Tuning a nanobody against a bacterial DNA methyltransferase domain protein

The target is a bacterial methylated-DNA-[protein]-cysteine S-methyltransferase DNA binding domain-containing protein.

Target sequence: MHFIDPQDRSQPFHQRVFAAVCQVPAGYVATYGDIGSVLGSPRLARQIGWALSSLAPELHPEHQTIPWHRIINAQGAISYRGDLERAEKQLQRLEAEGVLFDEHGFCDLRRHRWSFVDQIDQVPIKQPDR

Starting nanobody, numbered sequentially along the chain: QVQLVESGGGLVQPGGSLRLSCAASGSISSDSIMGWYRQAPGKQRELVAHIRSSGDAKYADSVKGRFTISRDNAKNTVYLQMNSLKPEDTAVYYCNEMKASDDDYGDDLGGVLISWGQGTQVTVSS

Predicted structure:
Amino acid sequence: MHFIDPQDRSQPFHQRVFAAVCQVPAGYVATYGDIGSVLGSPRLARQIGWALSSLAPELHPEHQTIPWHRIINAQGAISYRGDLERAEKQLQRLEAEGVLFDEHGFCDLRRHRWSFVDQIDQVPIKQPDR
Amino acid sequence: QVQLVESGGGLVQPGGSLRLSCAASGSISSDSIMGWYRQAPGKQRELVAHIRSSGDAKYADSVKGRFTISRDNAKNTVYLQMNSLKPEDTAVYYCNEMKASDDDYGDDLGGVLISWGQGTQVTVSS
């Protein structure tokens, strides 16, 4: 979880993505835009998707522990990434972690979306407006 | 959006057989995976088997050699033949279809659409 600071631009982009993704615990999800925001901009969502598509545990055993399955699209759906078997595996892993999907394949983001602490820590916010 | 209806569940003795059917209300997508899942009381829903439009199939280790998934293209129906049934096979069995959405987001931002059937109960007991 603390292997690389996702906001440290001196680190390779893909490693920053993986570090941010590793912050999402079991039972929670984040959107590609959420990961982008941790790295500096939600506009990075496409590049986040490409970075996660590059995971190759066969070539890089450390990729085996990166919880890529916890990243879904902004609609709360599992992303199609050219591979329906990957999507099937993602569904099974998320359900095993207690993430609920409706009968059309959408996750309830109000229930399961992770709130990143690093973003909160960088901006001292009075949580409620009272 | 296709509707899926499972049938063929029931009560059977250990060692017995059942054949489940999953009938689609329309054409099953040529680019989809059809799957059978099961959920036992108090347990996680788990994948049992899937089949691609090509006929290629995969199975959970717990059912290999005992269960066979197949499809009948003329009937828009997917089957699960369950042989040598054990008490641990007791569950509600669900059929699904997973397919890519026709969205224009490109790079992984588009969704997978999932359609589920209502489930059929299988009970293996003396």

All structures and binding outcomes here are computed predictions, not laboratory measurements.

In round 1, with the starting nanobody as the baseline, what do Tyr105Ser and Ser115Lys do? Both lie in CDR3, the third binding loop, where Tyr105 grazes target Gln75 and Ser115 grazes target Glu103.

Result: Predicted binding is essentially unchanged, and the baseline stays. Ser105 finds no lasting contact, while Lys115 only brushes target Glu103 and His104. Both positions seem peripheral in this design.

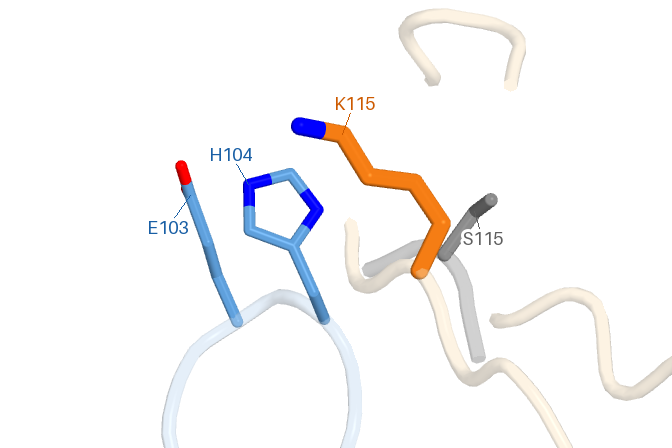
Ser115Lys beside target Glu103 and His104, with the old side chain gray, the new one orange and target residues blue. Here and below, any dashes link polar atoms that lie close in one sampled model; some don't hold up in repeat predictions, and the text doesn't count them.

How does round 2 fare with Asp107Glu and Val112Trp in CDR3? Asp107 skims target Arg46. Val112 shares a backbone hydrogen bond with target Ile78 and nestles among Ile78, Tyr80, Leu84 and Ala87.

Result: The variant ranks far lower and is dropped. It cannot be placed reliably on the target. Tryptophan may be too large for valine's hydrophobic niche, though Glu107 could share the blame.

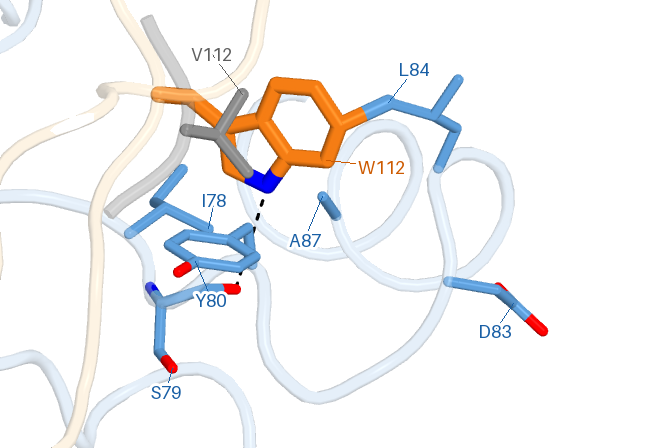
Val112Trp among target Ile78, Tyr80, Leu84 and Ala87.

What happens in round 3, when Val112Tyr enters that same niche and Asp108Trp replaces a CDR3 residue with no stable target contact?

Result: This is a much poorer predicted binder, so neither mutation stays. Tyr112 keeps valine's contacts and adds hydrogen bonds to the target backbone at Gly82 and Asp83. Trp108 spreads over a target patch including Tyr32, Trp50 and Arg81. However, binder Leu47 loses its hydrogen bond to target Gln92, and binder Leu109 leaves target Tyr32. The rings may gain their contacts at the expense of the wider fit.

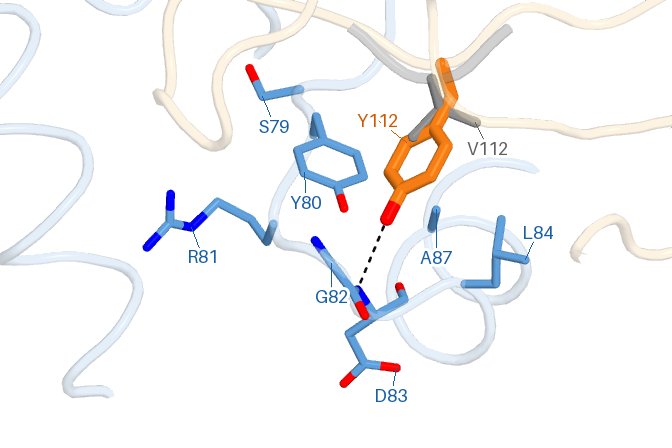
Val112Tyr near target Tyr80, Gly82, Asp83 and Leu84.

What comes of Gly110Glu and Ile114Tyr, both in CDR3, in round 4? Gly110 hydrogen-bonds backbone to backbone with target Tyr80, and Ile114 rests on target Leu91 and Gly105.

Result: The pair is predicted to impair binding severely and is discarded. No dependable pose emerges, so contacts cannot show whether the added charge or the bulkier ring is responsible.

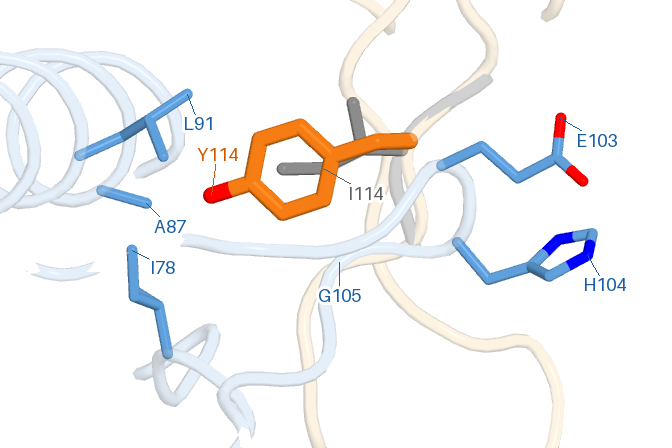
Ile114Tyr beside target Leu91, His104 and Gly105.

Round 5 moves to CDR2, where Arg52 and Lys58 each form a salt bridge with target Glu85. What follows from Arg52Met and Lys58Ile?

Result: The design ranks lower, and the baseline holds. Both new side chains merely graze target Glu85. Removing both positive charges probably leaves that carboxylate poorly compensated.

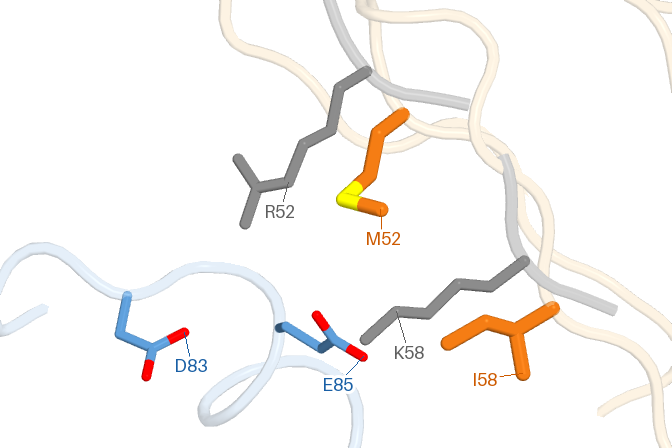
Arg52Met and Lys58Ile near target Asp83 and Glu85.

How does CDR3 respond to Ala100Pro, Leu109Gly and Gly110Leu in round 6? Ala100 and the Gly110 backbone meet target Tyr80, while Leu109 lies against target Tyr32 and hydrogen-bonds through its backbone to target Asn73.

Result: Together they are predicted to improve binding, and all three enter the baseline. Pro100 touches target Tyr80 and Leu84, and Leu110 keeps the backbone bond while adding packing against Tyr80. Gly109 lets go, but binder Asp108 takes up target Tyr32 and Asn73. Fuller hydrophobic cover of the Tyr80 ring plausibly helps, although no single mutation can claim the credit.

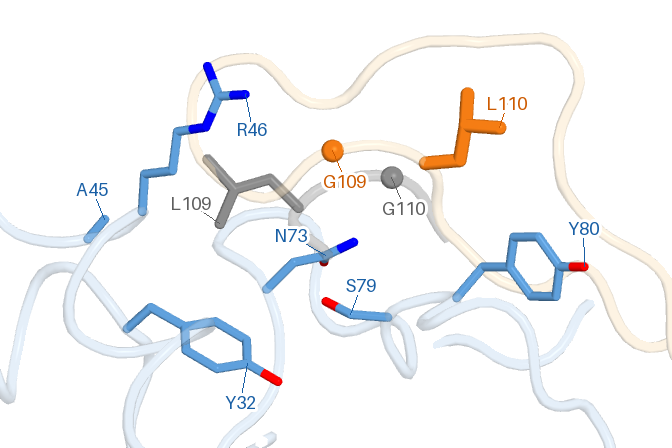
Leu109Gly and Gly110Leu with target Tyr32, Asn73 and Tyr80.

What do Arg52Tyr, Tyr105Arg and Asp108Met bring in round 7? Arg52 pairs with target Glu85, and Tyr105 now rests on target Asn73 and Gln75. Asp108 touches target Tyr32 and Asn73 and hydrogen-bonds to the Ala74 backbone.

Result: A poorer predicted binder emerges and is set aside. Tyr52 trades the salt bridge for a hydrogen bond, Arg105 hardly reaches target Gln75, and Met108 meets target Tyr32 and Arg46 without aspartate's hydrogen bond. These small losses may add up.

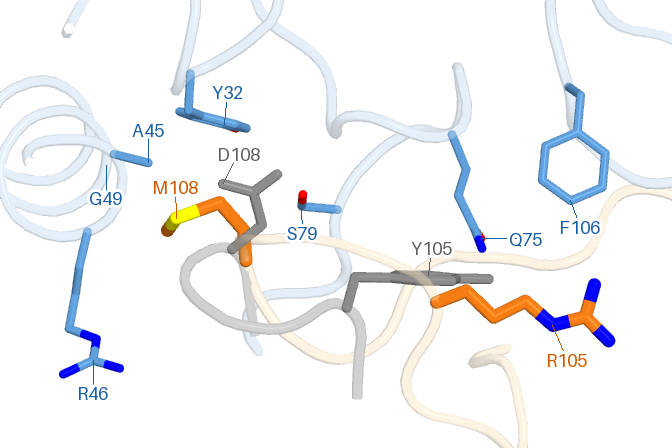
Asp108Met and Tyr105Arg near target Tyr32, Arg46 and Gln75.

In round 8, what is the effect of Gly111Ile and Ile114Met in CDR3? Gly111 only skims target Asn73 and Ile78 through Tyr80. Ile114 sits on target Leu91 and Gly105, with a backbone hydrogen bond to His104.

Result: The variant ranks higher and becomes the baseline. Ile111 packs against target Ala77 and Phe106, Met114 preserves its predecessor's contacts, and binder Asp107 gains contacts with target Gly33 and Asn73. Burying more nonpolar surface is a likely explanation, but neither mutation is tested alone.

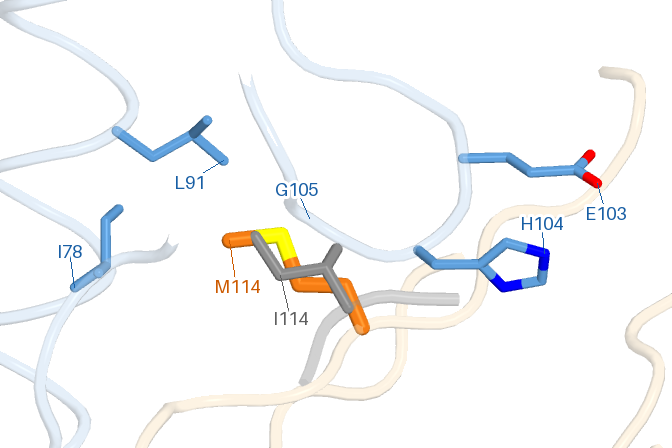
Ile114Met beside target Leu91, His104 and Gly105.

Where do Ser32Leu and Asp107Tyr lead in round 9? Ser32, in CDR1, grazes target Leu84. Asp107 now lies against target Ala45, Asn73 and Ala74 and hydrogen-bonds to the Gly33 and Ala74 backbones.

Result: They are predicted to impair binding greatly and are not kept. The pose is too uncertain to read. Tyrosine may not fit where a compact carboxylate accepts backbone hydrogen bonds, though Leu32 could also contribute.

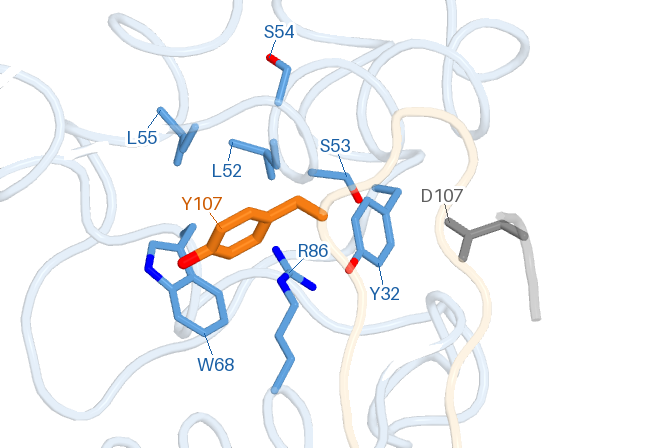
Asp107Tyr, overlaid on the baseline pose, with target Tyr32, Leu52, Ser53 and Trp68.

What about Ile33Leu, Tyr105Leu and Ile111Phe in round 10? Ile33, in CDR1, touches target Leu84 and Glu85, the Tyr105 backbone bonds to target Gln75, and Ile111 covers target Ala77 and Phe106.

Result: The design ranks about level, leaving the baseline in place. Leu33 additionally reaches target Glu88, Leu105 leans on target Gln75, and Phe111 covers the same patch as before. Some hydrogen bonds disappear, but these hydrophobic replacements seem to do much the same job.

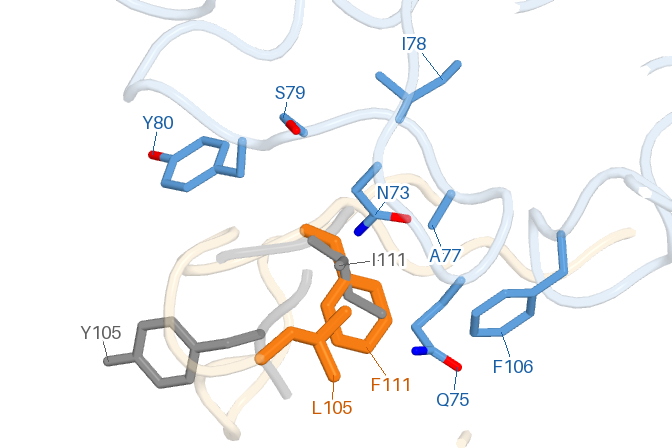
Ile111Phe and Tyr105Leu with target Gln75, Ala77 and Phe106.

How do Arg52Gly and Ser115Gln play out in round 11? Arg52 holds its salt bridge to target Glu85, and Ser115 lightly touches target Glu103.

Result: Predicted binding hardly moves, and neither is adopted. Gly52 loses contact, while Gln115 hydrogen-bonds to target His104. That bond may offset the loss, or binder Lys58, which round 5 also removed, may be partner enough for target Glu85.

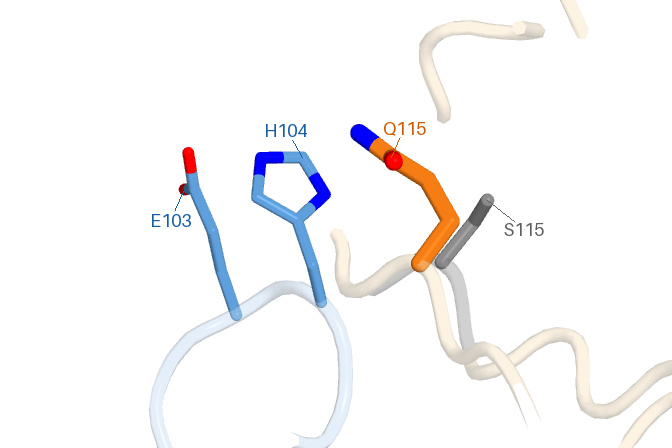
Ser115Gln beside target Glu103 and His104.

What changes with Ile33Phe and Arg52Gln in round 12? Both old residues contact target Glu85, and Ile33 also meets target Leu84.

Result: This is a comparable predicted binder, so the baseline stands. Phe33 keeps its contacts and extends to target Glu88, while Gln52 only brushes Glu85. Arginine again appears dispensable with binder Lys58 present.

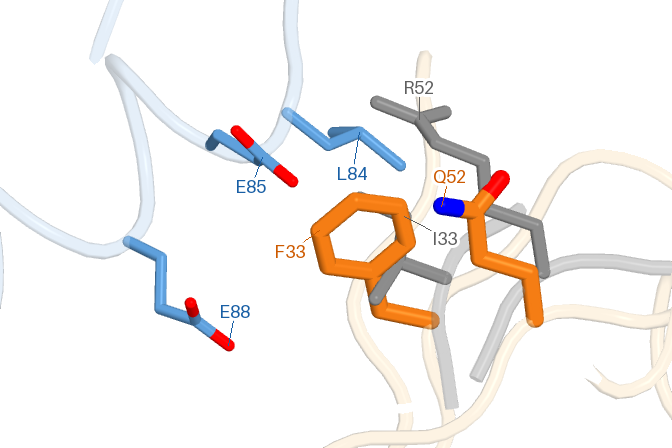
Ile33Phe and Arg52Gln with target Leu84, Glu85 and Glu88.

What do Ile33Trp and Asp108Trp do in round 13? Ile33 rests on target Leu84 and Glu85. Asp108 now touches target Tyr32, hydrogen-bonds to Ser79 and forms a salt bridge with Arg81.

Result: The variant ranks far lower and is rejected. Trp108 lies across target Tyr32, Gly49, Trp50 and Arg81 without the polar bonds. Trp33 has no settled contact, and binder His50 in CDR2 loses its hydrogen bond to target Glu88. Excess bulk at either site may unseat neighboring residues.

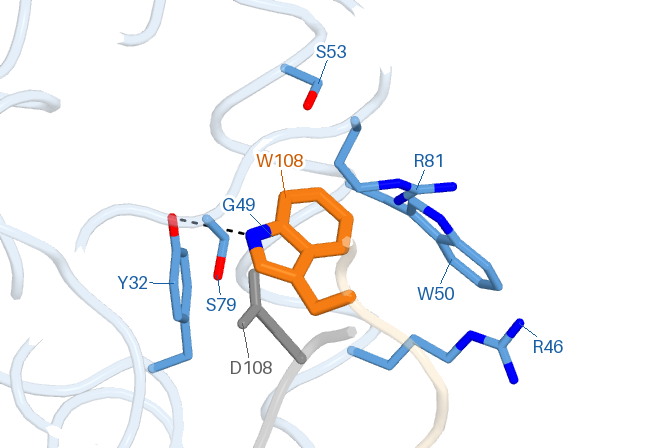
Asp108Trp among target Tyr32, Gly49, Trp50 and Arg81.

In round 14, how do Asp107Ser and Leu113Gly fare? Asp107 bonds to the target backbone at Gly33 and Ala74, and Leu113, also in CDR3, leans on target Phe106.

Result: The design is a far poorer predicted binder, with no trustworthy pose, and is dropped. Serine may be too short for aspartate's bonds, while glycine gives up a hydrophobic side chain and may loosen the loop.

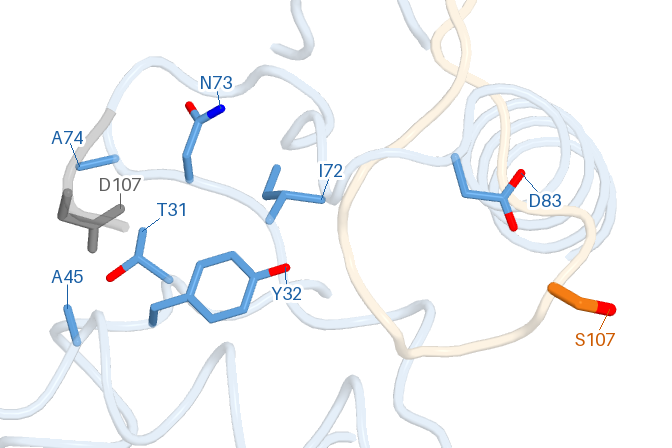
Asp107Ser, overlaid on the baseline pose, near target Ala45, Asn73 and Ala74.

What follows from Tyr105Thr and Asp108Gly in round 15? The Tyr105 backbone bonds to target Gln75, while Asp108 engages target Tyr32, Ser79 and Arg81.

Result: The pair is predicted to improve binding and joins the baseline. Thr105 packs against target Asn73, and Gly108 makes only glancing contacts. Binder Asp107 leaves its former backbone partners and takes over target Tyr32, Ser79 and Arg81, salt bridge included. Glycine's flexibility may let the loop seat this aspartate better, though Thr105 could matter too.

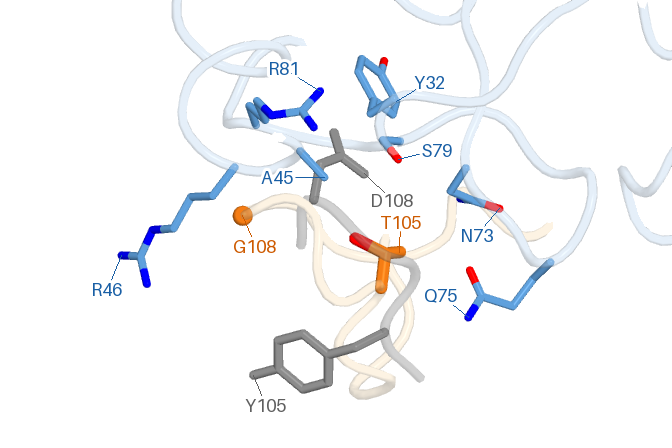
Asp108Gly and Tyr105Thr with target Tyr32, Asn73, Ser79 and Arg81.

How does this baseline take Arg52Lys and Val112Trp in round 16? Arg52 still pairs with target Glu85, and Val112 sits among target Ile78, Tyr80, Leu84 and Ala87.

Result: The variant ranks much lower and is not carried forward. Trp112 retains valine's contacts, but Lys52 shifts to target Leu84, and the binder's framework loses contacts, including the salt bridge from its Arg45 to target Glu95. The large ring may lever the framework away from the target helix.

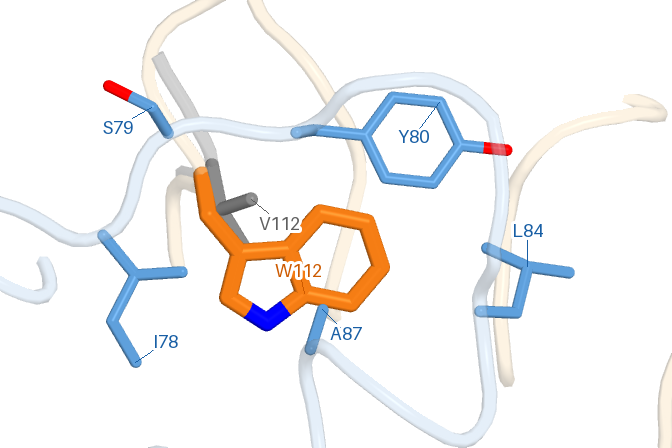
Val112Trp with target Ile78, Ser79, Tyr80, Leu84 and Ala87.

What comes of Asp107Thr and Ser115Gly in round 17? Asp107 lies against target Tyr32 and Ala45 and bonds to Ser79 and Arg81, whereas Ser115 just grazes target Glu103.

Result: The mutations are predicted to impair binding sharply and are discarded. No reliable pose is found. Threonine cannot form the salt bridge, a plausible cause, although glycine could also unsettle the loop.

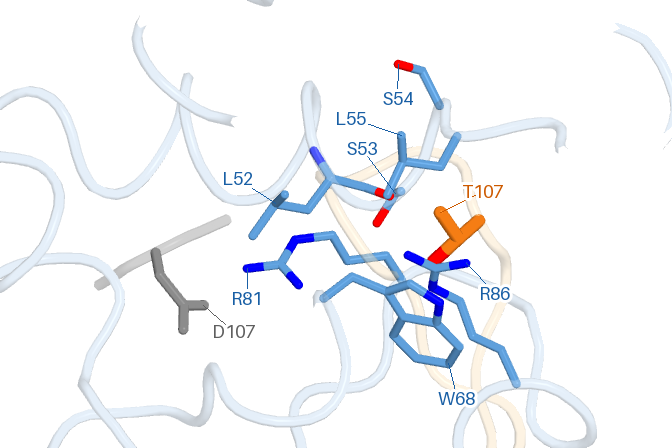
Asp107Thr, overlaid on the baseline pose, with target Ser53, Trp68 and Arg81.

In round 18, what do Arg52Lys, Lys99Thr and Leu113Arg do? Arg52 pairs with target Glu85, Lys99 in CDR3 skims target Leu84, and Leu113 rests on target Phe106.

Result: The design ranks lower, and the baseline remains. Lys52 keeps the salt bridge, Thr99 makes no lasting contact, and Arg113 leaves target Phe106 to brush His104. Binder Val112 also slips off target Ala87. Lost hydrophobic packing seems the likeliest cost.

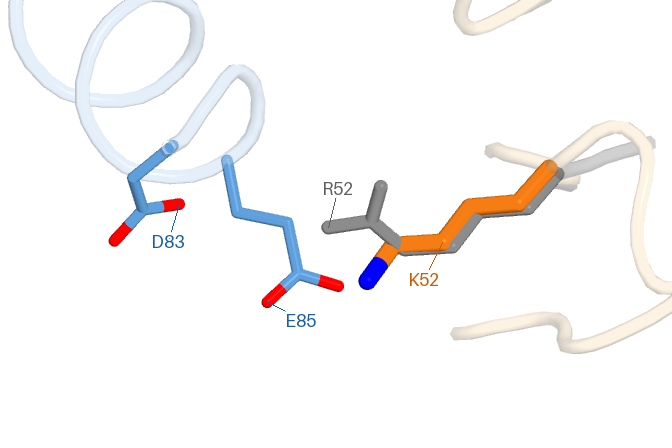
Arg52Lys near target Asp83 and Glu85.

The best design is the round 15 baseline, a far better predicted binder than the start, with a confidently modelled interface. It carries Ala100Pro, Tyr105Thr, Asp108Gly, Leu109Gly, Gly110Leu, Gly111Ile and Ile114Met.

Final sequence: QVQLVESGGGLVQPGGSLRLSCAASGSISSDSIMGWYRQAPGKQRELVAHIRSSGDAKYADSVKGRFTISRDNAKNTVYLQMNSLKPEDTAVYYCNEMKPSDDDTGDGGLIVLMSWGQGTQVTVSS

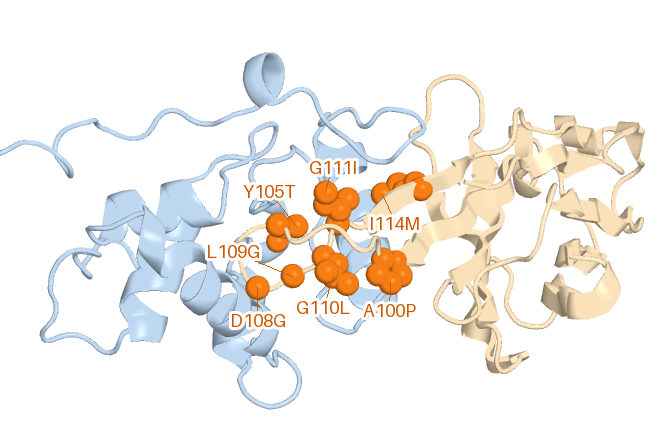
The final complex, with the target pale blue, the binder pale orange and side chains that differ from the start as orange spheres.

For this target, the predictions favor a CDR3 that combines backbone hydrogen bonds with well-sized hydrophobic side chains. Binder Leu110, Val112 and Met114 bond to the target backbone at Tyr80, Ile78 and His104, respectively. Pro100 and Leu110 cover target Tyr80, a compact valine suits position 112, and isoleucine or phenylalanine at 111 joins Leu113 on target Phe106.

They also favor matched charges: aspartate at binder position 107, followed by glycines, facing target Arg81, and a positive partner such as Lys58 for target Glu85. Binder positions 52, 105 and 115 appear more forgiving. Framework residues Tyr37, Arg45, Leu47 and Trp116, along with His50, hold the target helix from Glu88 to Glu95 in the model, though no round tests them.

The predictions disfavor large aromatics at binder position 112, tryptophan at 33 or 108, replacing Asp107 or Leu113, removing the charges at 52 and 58 together, and combining Glu110 with Tyr114. Each warning rests on mutations made in combination, so the recurring patterns at 107 and 112 deserve the most weight.